Designing a nanobody against ribosomal protein uL22

The target is uL22, a protein of the large ribosomal subunit, from the Terrabacteria group of bacteria. Its site is a largely helical surface with adjoining loops.

Target sequence: MEVKAIIKGVRISPIKLRLTADMIRGKSVSEAKNIVNNYNSKPARIIKKALDSVVANAVNNNKLDENKLYVKEVRIDMGQVLKRRVPGSRGSIDKNDHRTSHVVIVVDEK

Starting nanobody sequence: QVQLQESGGGLVQAGGSLRLSCAASGNLSLINVVGWYRQAPGKEREFVAAIFRNGLTVYADSVKGRFTISRDNAKNTVYLQMNSLKPEDTAVYYCASTESDYWGQGTQVTVSS

Folding the sequences together gives this model.
Amino acid sequence: MEVKAIIKGVRISPIKLRLTADMIRGKSVSEAKNIVNNYNSKPARIIKKALDSVVANAVNNNKLDENKLYVKEVRIDMGQVLKRRVPGSRGSIDKNDHRTSHVVIVVDEK
Amino acid sequence: QVQLQESGGGLVQAGGSLRLSCAASGNLSLINVVGWYRQAPGKEREFVAAIFRNGLTVYADSVKGRFTISRDNAKNTVYLQMNSLKPEDTAVYYCASTESDYWGQGTQVTVSS
């Protein structure tokens, strides 16, 4: 049984999240937790939040066994670009824009 | 902002070995995670291996046991030792960190049968 969580609109670019997401894809939940807890950074905290949310849903709401769960998918989607509100600023993405991301995480029983 | 430069690629026979280097322009000891990716022609870029500042390593299943990632903070360099190379390891190899905004040019690895 697949269980999914989405964290929308996180204020970090997809590129900065990608390495952490790639490391946990396909791992058991236990292994994935060890990975995201191994360092304290904004990308790790965001991925940990998503992982904790989907595991809690799987265990508490769907009665699944945490020991059988694995990370089936982690997808980092580009979210809304937050434009800086300063006089004269407008238009396309540039280095002063704040990229946002959506984190999609799916767990399943193995 | 730390920039990473890949090097060490080349042509090698199947079963051979090669060591890739990822040189950091700044202080590598301040970077939490550095990883390697690879991309074969017509395929998506895939994760290969990563190393944390504290020495923990993570490997893709396809390379586990054959590749070893290491870091030398004194030389500001992360290495990927590739042993028992196979033709399917042929790709452009890229390094990246949790601070990377862009991919570099990569280094070509070609494994002949």

The site includes the target's helical residues Leu19, Asp22, Met23, Ile35 and Asn38, and its loop residues Lys27 and Tyr39. Numbering runs sequentially along each chain, without an antibody scheme. Every structure and outcome here is computed rather than measured. Each mutant carries one substitution in the binder and is compared with the baseline, the best design so far.

What's the binding verdict on glutamate 99 to aspartate, in CDR3? Indifferent: no real change is predicted. Both side chains only graze the target's Lys16, so shortening one while keeping its charge probably matters little. Glu99 stays.

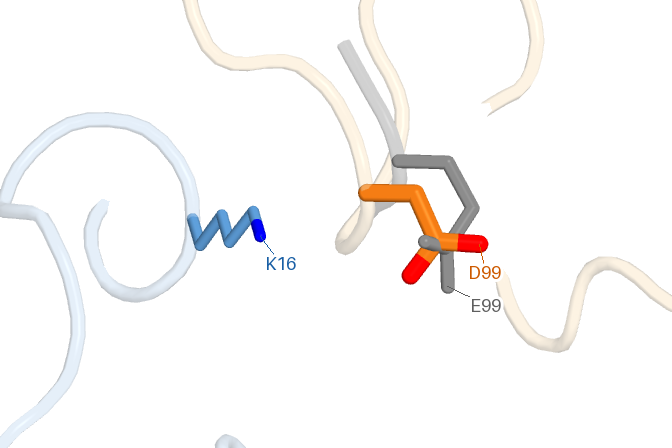
Glutamate 99 to aspartate near the target's Lys16, with the old side chain gray, the new one orange and target residues blue. Each close-up shows one of several predicted models, with close polar atoms joined by dashes; only those that persist from model to model count as bonds in the text.

Would threonine 98 to alanine, also in CDR3, make the binder better? Probably, yes, according to the prediction. Thr98 rests against the target's Tyr39, whereas alanine just brushes Lys16 and Leu19. The binder's Asn32 and Val33 also lose their packing on Tyr39, while its Tyr59 gains a backbone hydrogen bond to the target's Lys27. A smaller side chain may let the binder settle differently. Ala98 joins the baseline.

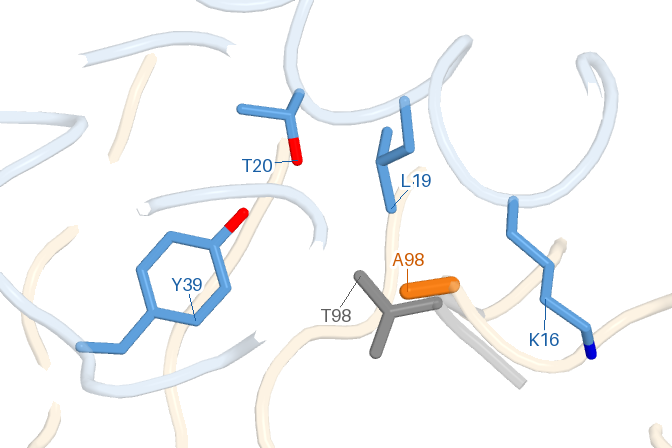
Threonine 98 to alanine, with the target's Lys16, Leu19, Thr20 and Tyr39.

Does phenylalanine 52 to histidine, in CDR2, reduce the binder's affinity? Yes, predicted affinity falls. Phe52 lies against the target's Met23 and Tyr39. Histidine keeps Tyr39 and hydrogen-bonds to the backbone of Asn38, but leaves Met23. The binder's Asn54 and Leu56 lose their hold on Asn38, though new packing appears elsewhere. A polar ring seems a poor fit for this largely hydrophobic spot, and Phe52 stays.

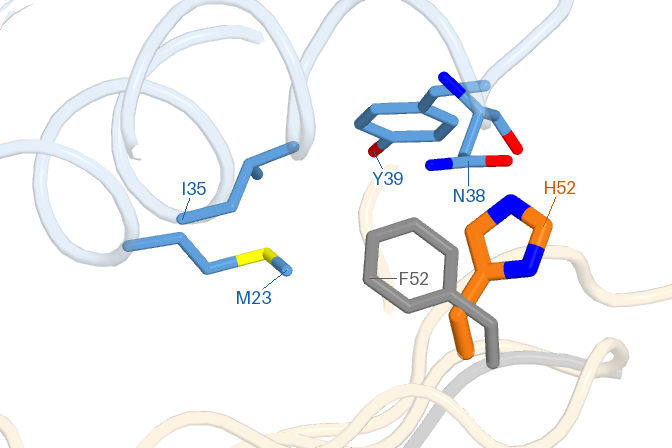
Phenylalanine 52 to histidine, with the target's Met23, Ile35, Asn38 and Tyr39.

Would you keep or drop glutamate 99 to aspartate, now alongside Ala98? Either way; modelled binding doesn't shift. Glu99 has no lasting target contact here, and aspartate hardly reaches Lys16. The binder's Asn32 gains packing on the target's Tyr39, and Phe52 on its Ile35, without evident benefit. The baseline stands.

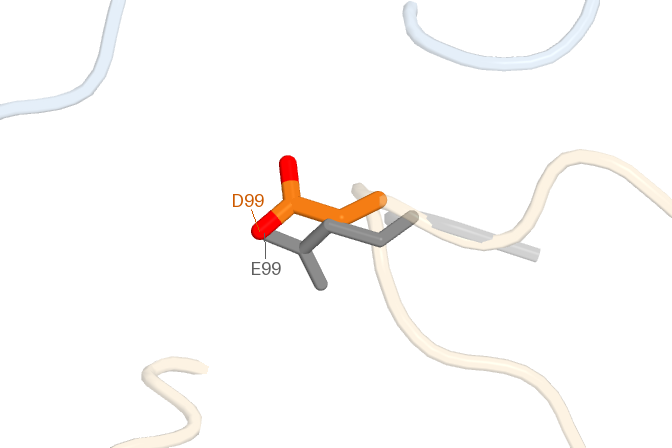
Glutamate 99 to aspartate, with no target residue near enough to draw.

If you tried asparagine 32 to aspartate in CDR1, what would you anticipate? Essentially no change, the prediction says. Asparagine skims the target's Tyr39 and the similarly shaped aspartate sits more firmly against it, but the added charge finds no partner. Asn32 remains.

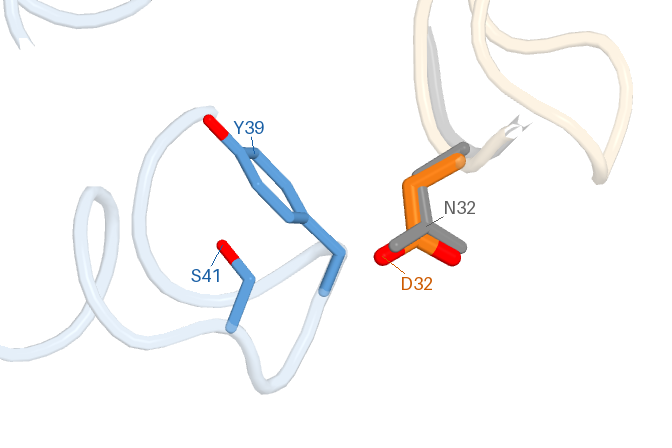
Asparagine 32 to aspartate, with the target's Tyr39 and Ser41.

What's the verdict on phenylalanine 52 to isoleucine? Favorable: stronger predicted binding. Isoleucine keeps the contact with the target's Tyr39 and trades Met23 for Asn38. Since histidine also leaves Met23 yet fares worse, the advantage plausibly comes from being both compact and nonpolar. Ile52 is carried forward.

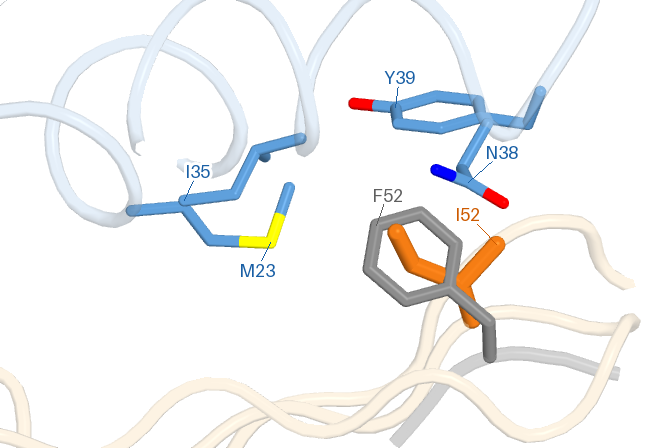
Phenylalanine 52 to isoleucine, with the target's Met23, Ile35, Asn38 and Tyr39.

Would tyrosine 59 to glutamine, in CDR2, make the binder better? Probably not; it looks unchanged in the model. Both residues hydrogen-bond to the target's Lys27 through their backbone, which does not require a particular side chain. Tyr59 stays.

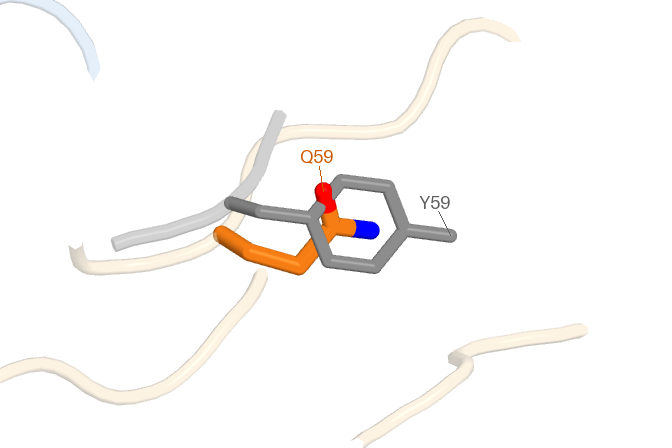
Tyrosine 59 to glutamine, with no target residue within drawing range.

Does isoleucine 52 to leucine reduce affinity? No, computed affinity seems steady. Leucine retains the packing on the target's Asn38 and Tyr39 and adds Met23. These equally sized hydrophobic side chains appear interchangeable here, and the baseline keeps Ile52.

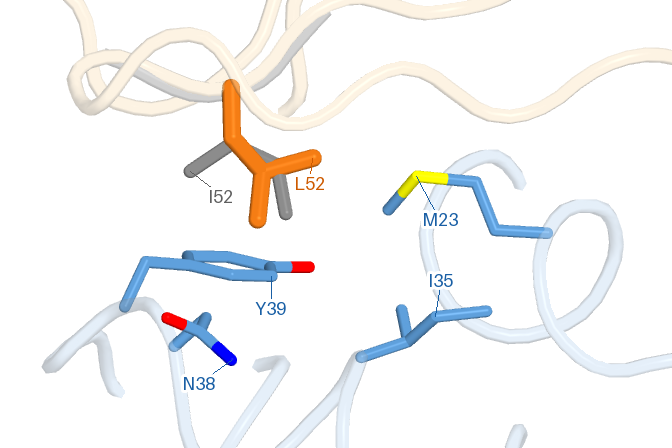
Isoleucine 52 to leucine, with the target's Met23, Ile35, Asn38 and Tyr39.

Would you keep or drop tyrosine 59 to tryptophan? Either way; predicted binding holds level. The backbone bond to the target's Lys27 persists and the larger ring adds no contact, again suggesting that this side chain contributes little. Tyr59 remains.

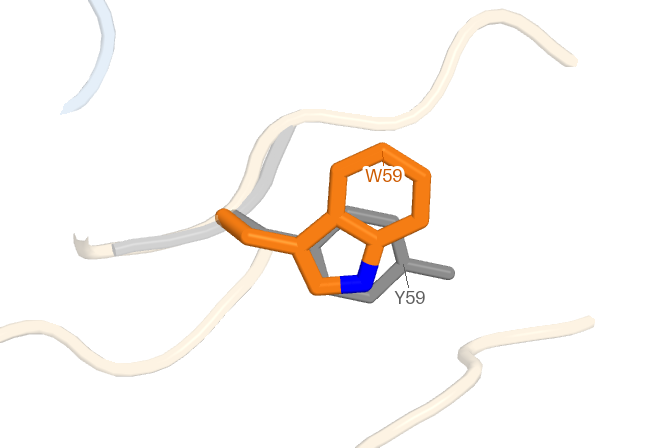
Tyrosine 59 to tryptophan, with no target residue close enough to show.

What would you anticipate from valine 58 to isoleucine, in CDR2? Essentially no change in modelled binding. Both branched, nonpolar side chains nestle against the target's Met23 and Ile35, and the extra carbon reaches nothing new. Val58 stays.

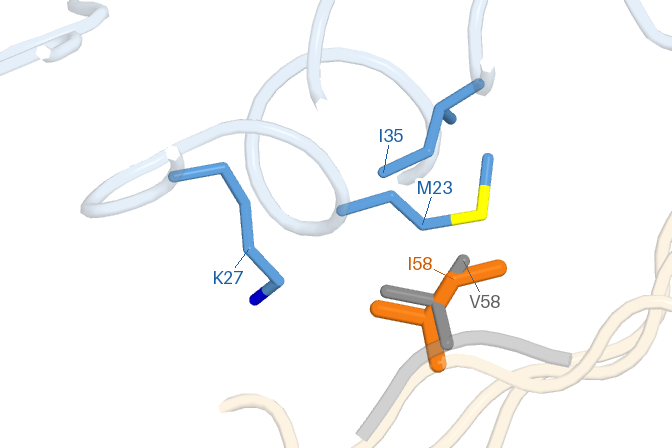
Valine 58 to isoleucine, with the target's Met23, Lys27 and Ile35.

What's the verdict on valine 58 to glutamate? Unfavorable: weaker predicted binding. Glutamate still contacts the target's Met23 and Ile35 and forms a salt bridge with Lys27, but the binder's Tyr59 loses its backbone bond to that lysine. The salt bridge apparently cannot repay this loss and the cost of placing a charge against hydrophobic residues. Val58 is retained.

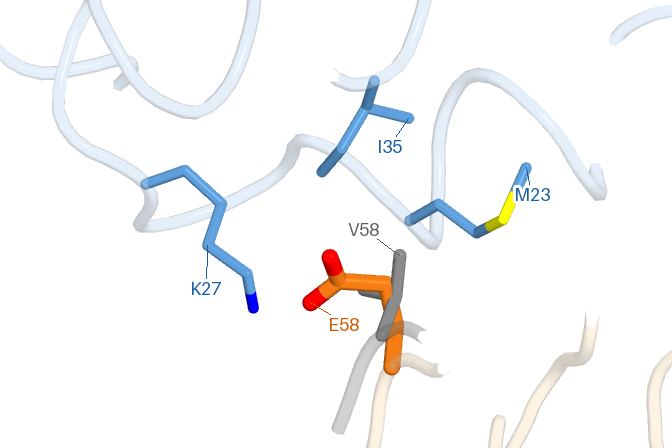
Valine 58 to glutamate, with the target's Met23, Lys27 and Ile35.

Would valine 33 to phenylalanine, in CDR1, make the binder better? Probably not; the prediction is far worse. Valine sits on the target's Leu19 and Met23, and phenylalanine extends to Tyr39 as well. The binder's Phe47 comes off Leu19 and Leu56 off Asn38, while its Ala96 and Trp103 pick up Leu19 and Ile15, respectively. This rearrangement suggests the ring is too bulky for the space. Val33 stays.

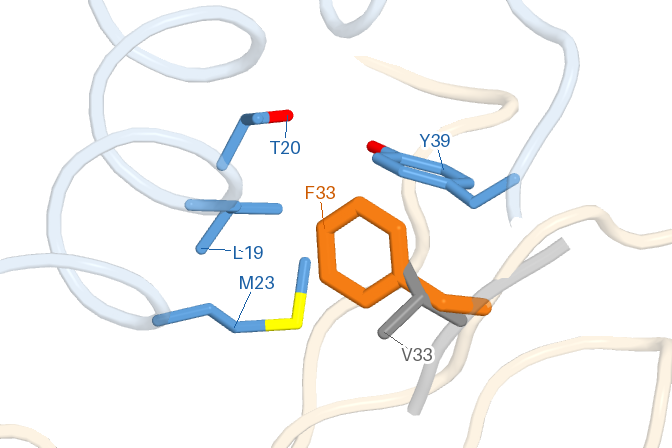
Valine 33 to phenylalanine, with the target's Leu19, Thr20, Met23 and Tyr39.

Does asparagine 54 to lysine, in CDR2, reduce affinity? No, predicted affinity holds steady. Asn54 hydrogen-bonds to the target's Asn38, including its backbone, while lysine makes only glancing contact. The binder's Ile52 gains packing on the target's Met23. Either that compensates, or the bonds are worth little because water can replace them. Asn54 remains.

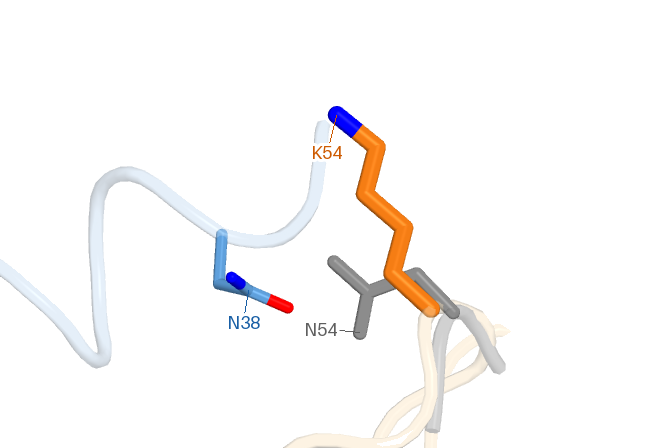
Asparagine 54 to lysine, with the target's Asn38.

Would you keep or drop isoleucine 52 to arginine? Drop it; predicted binding suffers badly. Arginine still lies against the target's Tyr39 and hydrogen-bonds to the backbone of Ile35, but no longer packs on Asn38, to which the binder's Asn54 also loses its bond. A long, charged side chain probably suits neither the space nor its nonpolar lining. Ile52 stays.

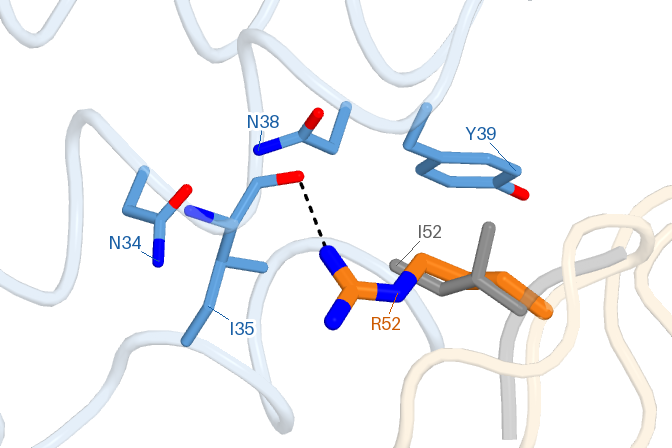
Isoleucine 52 to arginine, with the target's Asn34, Ile35, Asn38 and Tyr39.

What would you anticipate from isoleucine 52 to tryptophan? A steep decline in computed binding. Tryptophan keeps the target's Tyr39 and exchanges Asn38 for Met23 and Ile35. These contacts sound suitable and do not explain the drop, but the series at this position suggests a size limit. The baseline is unchanged.

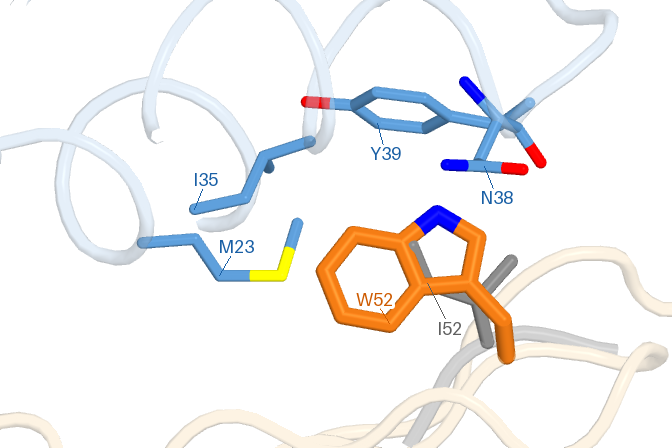
Isoleucine 52 to tryptophan, with the target's Met23, Ile35, Asn38 and Tyr39.

What's the verdict on glycine 35 to proline, in CDR1? Favorable: binding is predicted to strengthen. Glycine, with no side chain, scarcely meets the target's Leu19, whereas proline's ring presses against it. The binder's Asn32 gains a hydrogen bond to the backbone of the target's Asn40, although Val33 lets go of Met23. Proline may fill a small hydrophobic gap and stiffen the backbone. Pro35 enters the baseline.

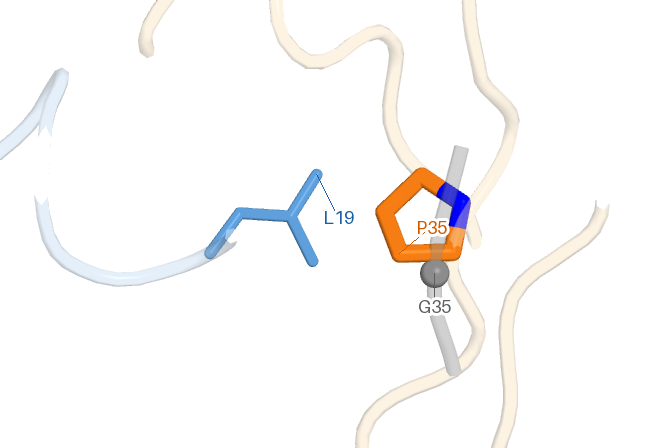
Glycine 35 to proline, with the target's Leu19.

Would valine 33 to isoleucine make the binder better? Probably not; the prediction looks unchanged. Val33 now contacts the target's Leu19 and Tyr39, and isoleucine adds Met23. The binder's Ile52 gains Asn38, but its Ala50 and Leu56 lose the target's Met23 and Ile35, respectively. Modest growth seems only to redistribute the packing, so Val33 stays.

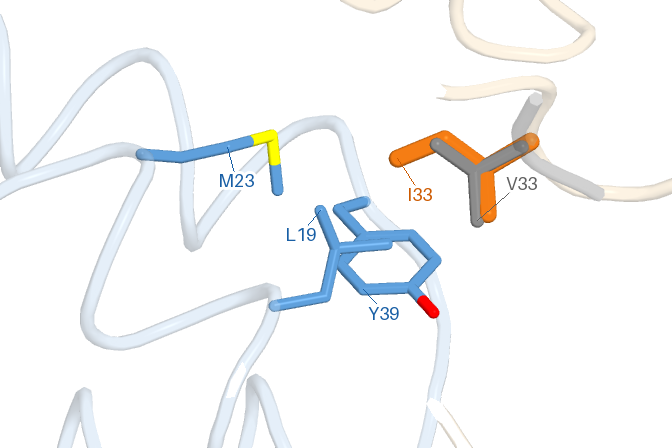
Valine 33 to isoleucine, with the target's Leu19, Met23 and Tyr39.

Does asparagine 32 to tyrosine reduce affinity? Yes, predicted affinity decreases. Both residues lean on the target's Tyr39, but tyrosine forfeits the hydrogen bond to the Asn40 backbone. The binder's Val33 regains Met23, apparently too little to compensate. A small polar side chain seems to fit better here, and Asn32 stays.

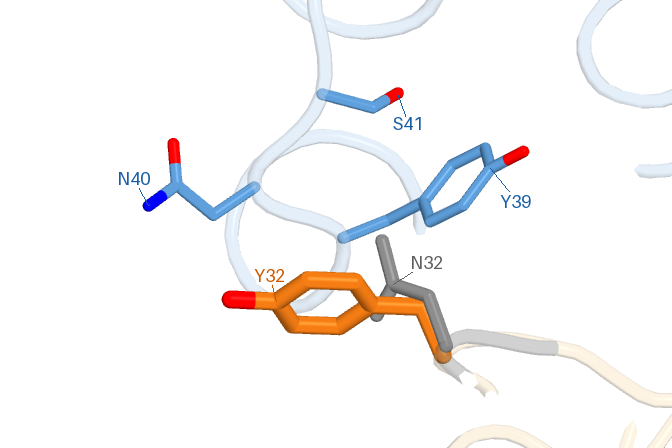
Asparagine 32 to tyrosine, with the target's Tyr39, Asn40 and Ser41.

The best design combines threonine 98 to alanine, phenylalanine 52 to isoleucine and glycine 35 to proline. It is predicted to bind far better than the starting nanobody, with a confidently modelled interface.

Final sequence: QVQLQESGGGLVQAGGSLRLSCAASGNLSLINVVPWYRQAPGKEREFVAAIIRNGLTVYADSVKGRFTISRDNAKNTVYLQMNSLKPEDTAVYYCASAESDYWGQGTQVTVSS

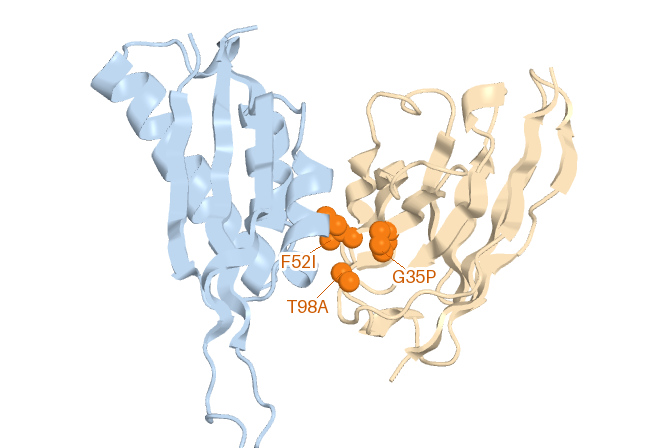
The final complex, with the target pale blue, the binder pale orange and the side chains that differ from the start as orange spheres.

For this target, the predictions favor close nonpolar coverage of its Leu19, Met23, Ile35 and Tyr39. In the binder, that means proline at 35, valine or isoleucine at 33 and 58, and isoleucine or leucine at 52, with alanine preferred to threonine at 98. The binder's Tyr37, Phe47, Ala50 and Leu56 complete the packing, though none was varied.

Polar contacts surround this patch. The binder's Asn32 bonds to the target's Asn40 backbone, Tyr37 to Asp22, Asn54 to Asn38 and the Tyr59 backbone to Lys27, while its Lys64 pairs with the target's Glu31. The predictions favor a small polar residue at binder position 32 and tolerate the substitutions tried at 54, 59 and 99. They argue against large rings at 32, 33 and 52, histidine or arginine at 52, and glutamate at 58, even when these bring a new hydrogen bond, salt bridge or extra packing.